The surface this nanobody covers on its target, a response regulator receiver domain-containing protein from Duganella, is largely helical. Acidic and hydrophobic side chains lie side by side along one helix, next to a loop that leads into another.

Target sequence: MASQLASRKILIVDDNVDSVDLIADLLSMYGHVTAKAYGGAGGIETAIDFQPDVMLVDLGMPEVTGYAVVKKLRQYPQMDDVVMVAYTAWDDATTRKQTSIAGFDEHLAKPADIERLLEVISLTRPKSPVI

Starting nanobody: EVQLQASGGGLVQAGGSLRLSCAASGSSSYIFGMAWYRQSPGKERELVAKSILGLTKYADSVKGRFTISNDAAKNTVDLQMNSLKPEDTAVYYCNAVAVESRTLFEGVEYVWGQGTQVTVSS

Backbone model:
Amino acid sequence: MASQLASRKILIVDDNVDSVDLIADLLSMYGHVTAKAYGGAGGIETAIDFQPDVMLVDLGMPEVTGYAVVKKLRQYPQMDDVVMVAYTAWDDATTRKQTSIAGFDEHLAKPADIERLLEVISLTRPKSPVI
Amino acid sequence: EVQLQASGGGLVQAGGSLRLSCAASGSSSYIFGMAWYRQSPGKERELVAKSILGLTKYADSVKGRFTISNDAAKNTVDLQMNSLKPEDTAVYYCNAVAVESRTLFEGVEYVWGQGTQVTVSS
Repeated sequence: MASQLASRKILIVDDNVDSVDLIADLLSMYGHVTAKAYGGAGGIETAIDFQPDVMLVDLGMPEVTGYAVVKKLRQYPQMDDVVMVAYTAWDDATTRKQTSIAGFDEHLAKPADIERLLEVISLTRPKSPVI
Repeated sequence: EVQLQASGGGLVQAGGSLRLSCAASGSSSYIFGMAWYRQSPGKERELVAKSILGLTKYADSVKGRFTISNDAAKNTVDLQMNSLKPEDTAVYYCNAVAVESRTLFEGVEYVWGQGTQVTVSS
């Protein structure tokens, strides 16, 4: 029900097609509006077109990494308010420092279940508008 | 690995009922959820009903008339279709999402079953 959870526009970026599809399905069933990208280049393009509130970005994509995606998108002022969530198997201090430098706001460690995914999303908020 | 068998289709008068069943067999993957889709001639396949982790979603055109459920005794996921209309005529396909573990993001696989024809006459 709409009054129980705030609906978010969520973009999932990961080269694992079936994982993206499942995450998008589940988030949609919880009332979010979702978009999917199956790689880093597609993730950049879709982010600009979709204008998400939250992005869930896998770090270890081939060709264009999750670091490259977020670093590129942070060059666009309209992306300043997008909450960037790193989704990665690595949850050490070095990785968290690298994701922070690249422009990520939050970190979701793999493997994650649906409860953990929803928790991270529910705790993230769009940054305050510039105005 | 995972194989799906859909059954229960047939010819029914408008206002009638049918129950479709989708049985999963094969490897030891966990079935995370199942869905029913339908396709009319010349149209794209559309979602009818979906059940993942106990959450359900229905197409607006079937809400209140169709119910997706598990039948643990038969190891099936069923679609109960009541108050059928001619526009429900289609080939119905079941789809399952299987995972290697109970985590959301490992070994995910979507599998399709063969279609079963549902025809609703006026």

Numbering is sequential along each chain and follows no antibody scheme. The target helix presents D18, D21 and D25 alongside L22, L26, M29 and Y30, while the loop runs from K110 to D113, just before I114. The starting binder places CDR2 near target M29 and spreads CDR3 from target D18 to the loop. All structures and binding outcomes here are predictions, with no experimental measurement behind them. Each mutant is compared with the template, the best design so far.

## Mutant 1: L55N

With L55N in CDR2, predicted affinity decreases. The leucine rests against target M29 and Y30, whereas the mutant cannot be placed on the target with confidence. Asparagine is similar in size but polar, and probably suits this hydrophobic patch poorly. The starting design remains the template.

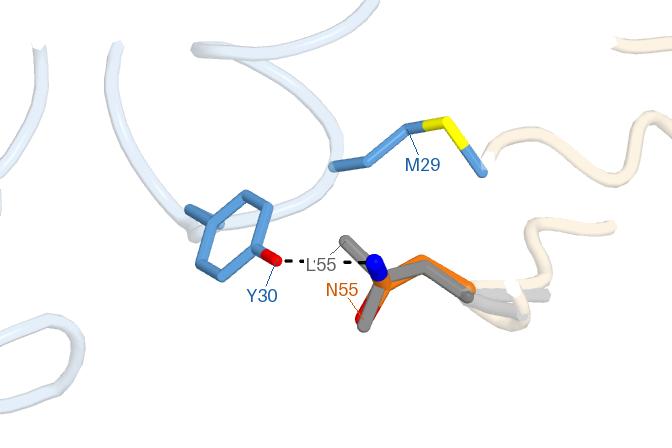
L55N beside target M29 and Y30, with the old side chain in gray, the new one in orange and target residues in blue. Throughout, dashed lines are the polar contacts of just the one model drawn; the text follows the consensus of the predictions, so the two can differ.

## Mutant 2: T56L/T103N

The pair T56L/T103N comes out ahead in the prediction and becomes the template. Binder position 56, in CDR2, only grazes target M29 with either side chain, and position 103, in CDR3, stays against target P111. These unchanged contacts do not explain the gain, and neither mutation can be credited alone.

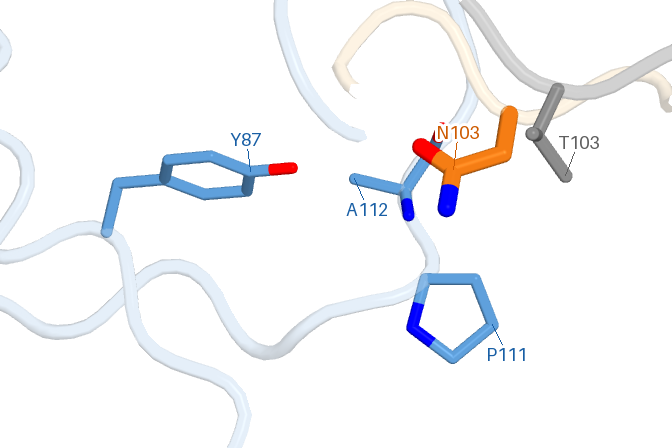
T103N near target Y87, P111 and A112.

## Mutant 3: N103W

N103W is predicted to weaken binding. The binder's asparagine lies against target P111, while tryptophan meets D113 instead. A bulky indole may fit poorly beside the proline, and an acidic side chain offers it little hydrophobic surface in exchange. N103 stays.

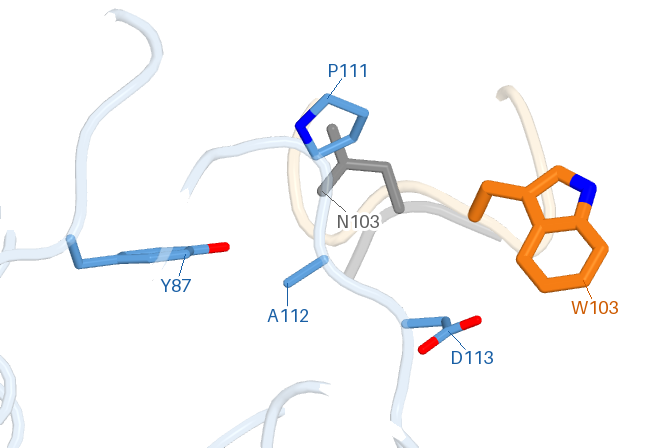
N103W with target Y87 and loop residues P111, A112 and D113.

## Mutant 4: Y110S

Y110S, in CDR3, ranks far lower than the template and is dropped. The tyrosine lies across target D18, D21 and L22, hydrogen bonding to D25 and the L22 backbone, while its own backbone bonds to D18. With serine, no reliable binding geometry emerges. Serine retains a hydroxyl but is presumably too short to span this stretch of helix.

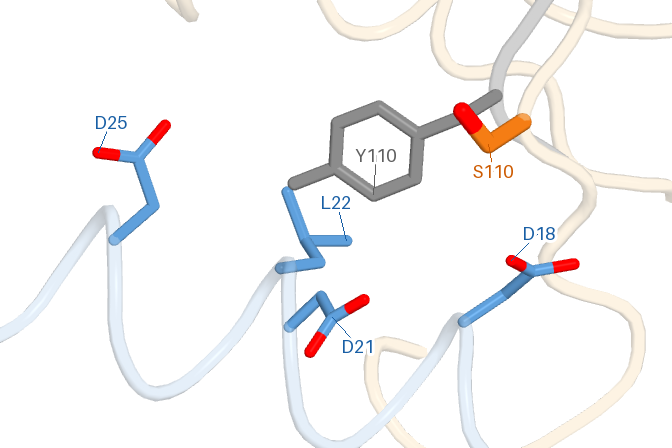
Y110S facing target D18, D21, L22 and D25.

## Mutant 5: F105L

Predicted affinity increases with F105L in CDR3. Phenylalanine reaches target I23, Y87, L108 and A112, and its backbone hydrogen bonds to S19. Leucine instead contacts target A112 and I114 and forms a main-chain hydrogen bond with the A112 backbone.

The interface also shifts elsewhere: binder F32 gains target L26 and I114, binder K57 gains M29, and binder I52 loses L26. The benefit may therefore come from a reseating of the binder as much as from leucine itself. F105L is carried forward.

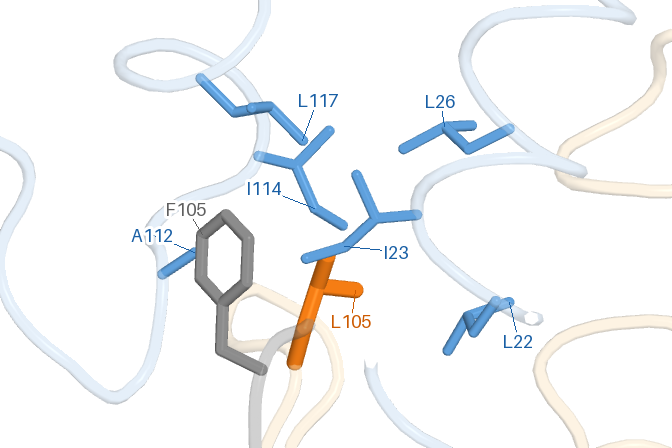
F105L among target L22, I23, L26, A112, I114 and L117, with the old binder laid onto the new pose.

## Mutant 6: I52L

The CDR2 mutation I52L is predicted to strengthen binding and joins the template. Isoleucine at this stage contacts only target M29, whereas leucine also reaches L22, D25 and L26. Binder F32 meanwhile gives up target L22 and L26. Leucine and isoleucine are isomers, so the likely difference is shape: moving the branch one carbon outward seems to fit the side chain more closely to the helix.

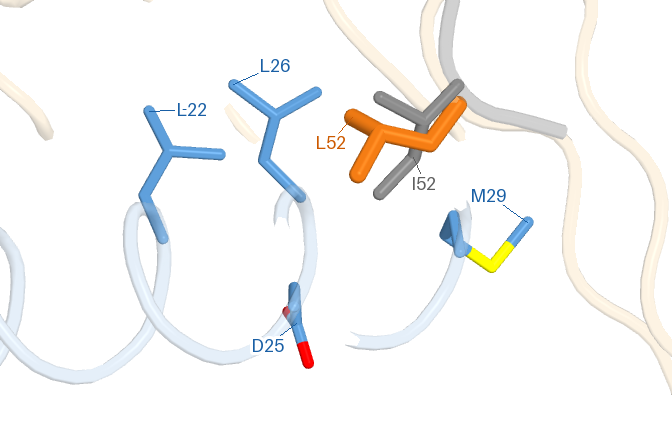
I52L against target L22, D25, L26 and M29.

## Mutant 7: F32Y/Y110E

F32Y/Y110E comes out far behind in the prediction, and neither mutation is kept. In the template, F32 of CDR1 touches target I114 and Y110 covers the acidic part of the helix; the mutant has no dependable placement. Glutamate removes the ring and would bring negative charge close to target D18, D21 and D25. That is a plausible cause, given Y110S, but the added hydroxyl at binder position 32 cannot be judged separately.

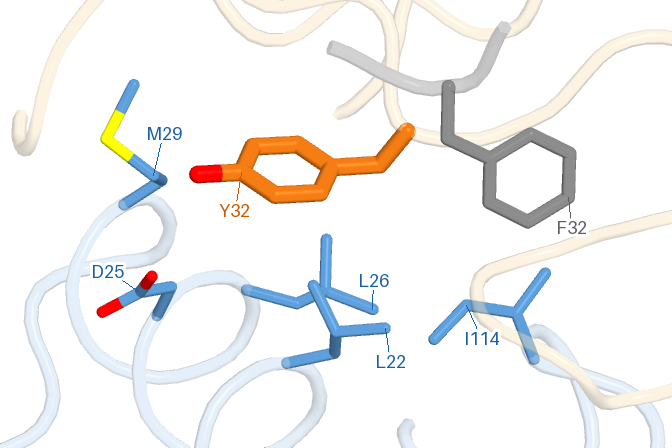
F32Y with target L22, D25, L26, M29 and I114.

## Mutant 8: E106V/V108K

For the CDR3 pair E106V/V108K, predicted affinity decreases sharply, leaving the template unchanged. Binder E106 normally leans on target P111, and binder V108 sits against D18, S19 and L22. The mutant's position on the target is uncertain. Lysine might seem a natural partner for an acidic helix, but its long, charged chain may not fit where a compact valine does. Loss of the glutamate could also contribute.

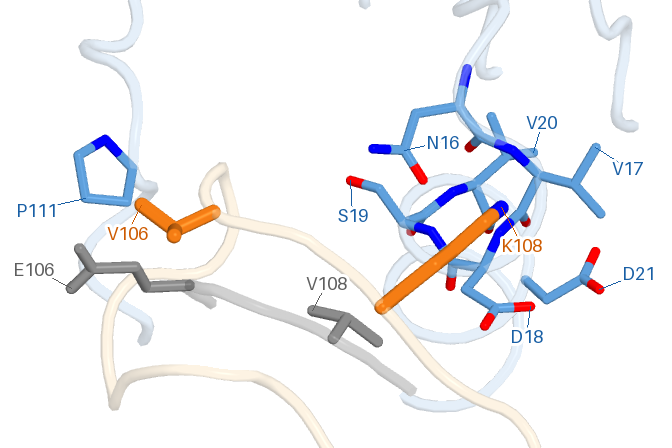
E106V and V108K near target D18, S19, D21 and P111, with the mutant laid onto the earlier design's pose.

## Mutant 9: L105F

L105F, which restores the original residue, ranks lower. Leucine here contacts target L22, I23, A112 and I114 and bonds to A112 backbone to backbone. Phenylalanine lies against the target's I23, L56 and Y87, with its backbone bonded to S19.

Binder F32 trades target I114 for L22, and binder N103 and Y110 lose their backbone hydrogen bonds to target I114 and D18, respectively. Accommodating the ring appears to cost interactions elsewhere in CDR3 in this template. L105 is retained.

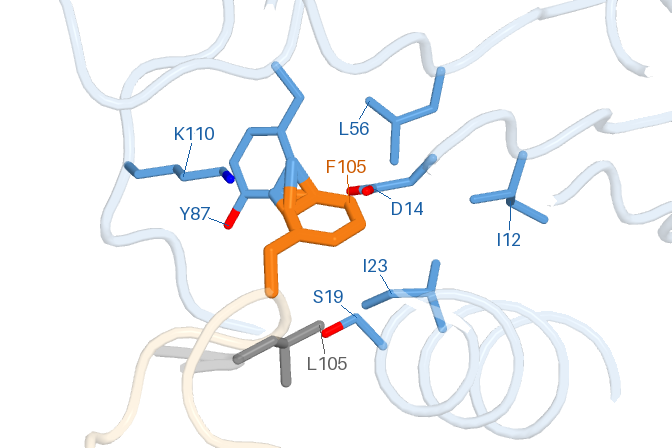
L105F among target S19, I23, L56 and Y87, with the old binder laid onto the new pose.

## Mutant 10: L104Q/V108P

Together, L104Q/V108P are predicted to weaken binding greatly, and both are discarded. In the template, L104 lies along target P111 and D113, and V108 meets D18, S19 and L22. The mutant yields no trustworthy complex. Glutamine makes a hydrophobic position polar, while proline restricts the backbone and removes its amide hydrogen. Either could unsettle CDR3.

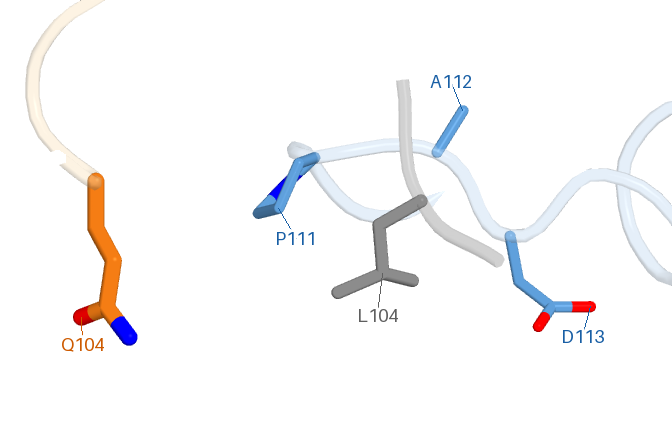
L104Q beside target P111, A112 and D113, with the mutant laid onto the earlier design's pose.

## Mutant 11: V99N

V99N, in CDR3, ranks far higher and becomes the template. Valine only brushes target L22, and asparagine has no persistent target contact. Elsewhere, binder N103 exchanges its backbone hydrogen bond with target I114 for contact with P111 and a bond to the A112 backbone. Binder F32 moves from target I114 to L22, and binder K57 leaves M29.

The contacts at position 99 do not explain so large a gain. Asparagine may act indirectly, by favoring a different conformation of CDR3.

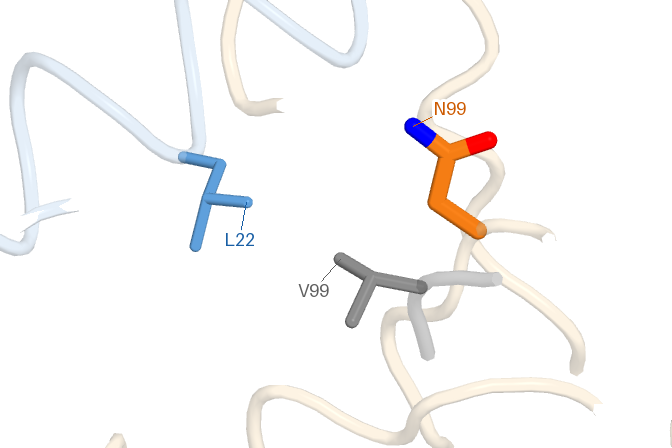
V99N near target L22.

## Mutant 12: Y110F

Predicted affinity decreases steeply with Y110F, so tyrosine stays. Phenylalanine still covers target D18 and D21 and also touches L22, but the hydrogen bonds to D18 and the L22 backbone disappear. The bond to D18 comes from the binder's main chain, suggesting that removing the hydroxyl shifts the whole residue. Taken with Y110S, this implies that the site needs both ring and hydroxyl.

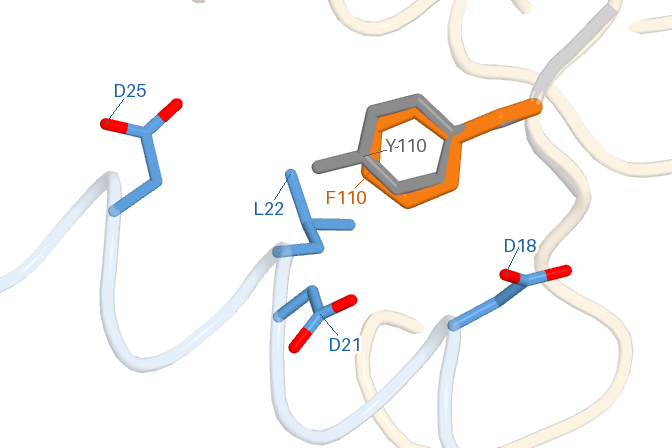
Y110F facing target D18, D21, L22 and D25.

## Mutant 13: L105F with N99 present

In the template carrying N99, L105F leaves predicted affinity about the same. Leucine now contacts target Y87, L108, K110 and A112. Phenylalanine keeps these partners, adding I23 and a hydrogen bond from its backbone to S19. Both side chains now occupy much the same site, which may be why the earlier preference for leucine fades. The template keeps L105.

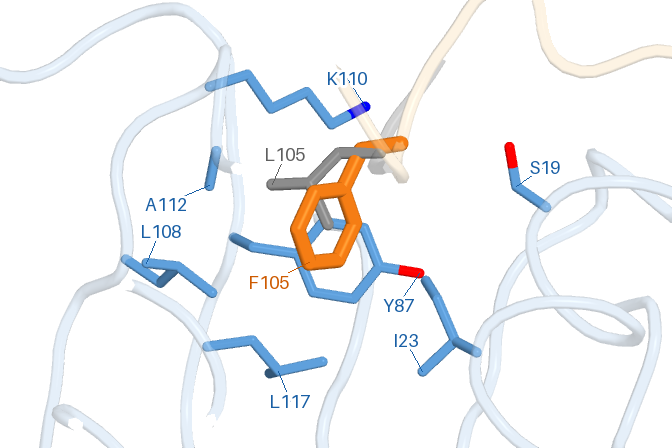
L105F among target S19, I23, Y87, L108, K110 and A112.

## Mutant 14: L55V

L55V comes out behind in the prediction and is not adopted. Leucine spans target M29 and Y30, but the shorter valine reaches only M29. Alongside L55N, this suggests that the position needs reach as well as hydrophobicity.

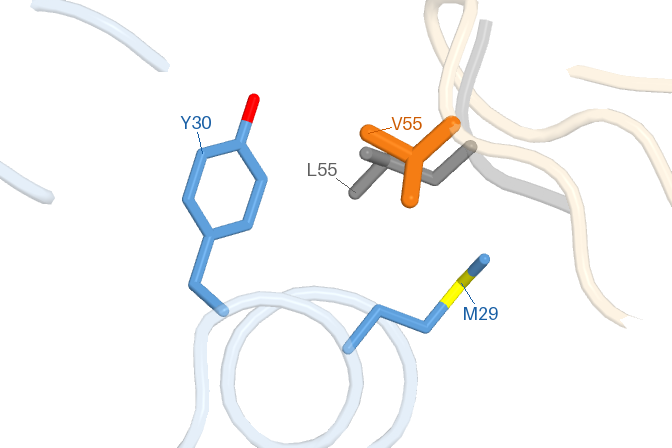
L55V beside target M29 and Y30.

## Mutant 15: L56Q

L56Q ranks about level with the template, which keeps its leucine. Both side chains make only glancing contact with target M29. Binder position 56 appears peripheral enough to accept either a polar or a hydrophobic residue.

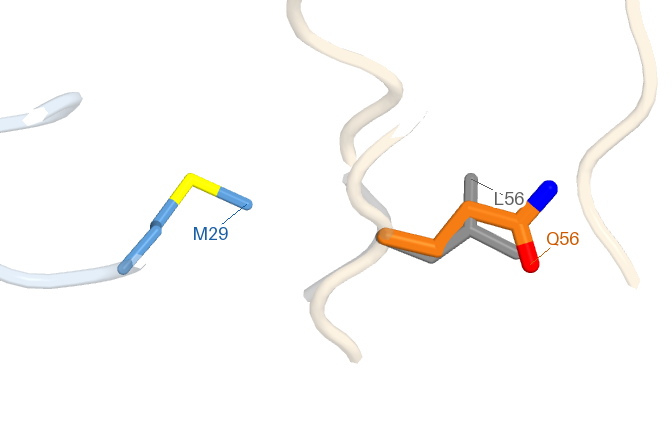
L56Q near target M29.

## What the target wants from a binder

The best design overall is mutant 11, which carries I52L/T56L/V99N/T103N/F105L. It ranks far higher than the starting nanobody, and its interface is predicted with confidence.

Final sequence: EVQLQASGGGLVQAGGSLRLSCAASGSSSYIFGMAWYRQSPGKERELVAKSLLGLLKYADSVKGRFTISNDAAKNTVDLQMNSLKPEDTAVYYCNAVANESRNLLEGVEYVWGQGTQVTVSS

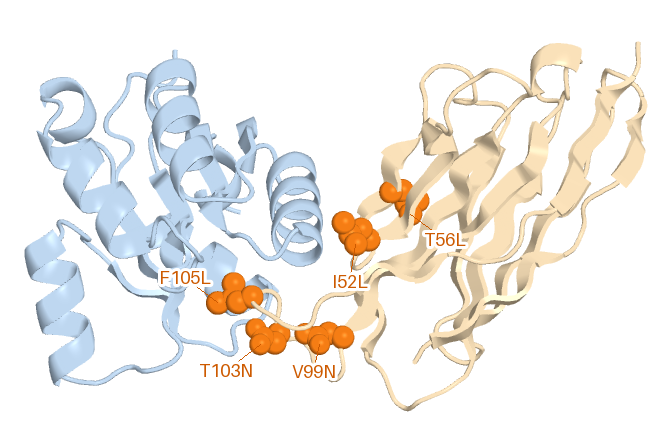
The final complex, with the target in pale blue, the binder in pale orange and side chains that differ from the start as orange spheres.

Along the target helix, the predictions favor tyrosine at binder position 110, combining a ring over D18 and D21 with hydrogen bonding. They favor leucine at binder positions 52 and 55 to cover the hydrophobic stretch from target L22 to Y30. At the target loop, they prefer asparagine to tryptophan at binder position 103, while leucine at 105 matches or outranks phenylalanine, depending on the template. Asparagine is strongly preferred to valine at binder position 99, despite lacking a steady contact.

In the final model, binder L104 sits among target L22, I23, L26, I114 and L117, and binder V108 rests on the helix. Both seem worth preserving, although they are changed only in double mutants. Salt bridges join binder K50 to target D25 and binder E106 to target K110, but their individual value is untested.

The predictions argue against removing the ring or hydroxyl at binder position 110, shortening 55 or making it polar and, less certainly, placing an acid at 110 or lysine or proline at 108.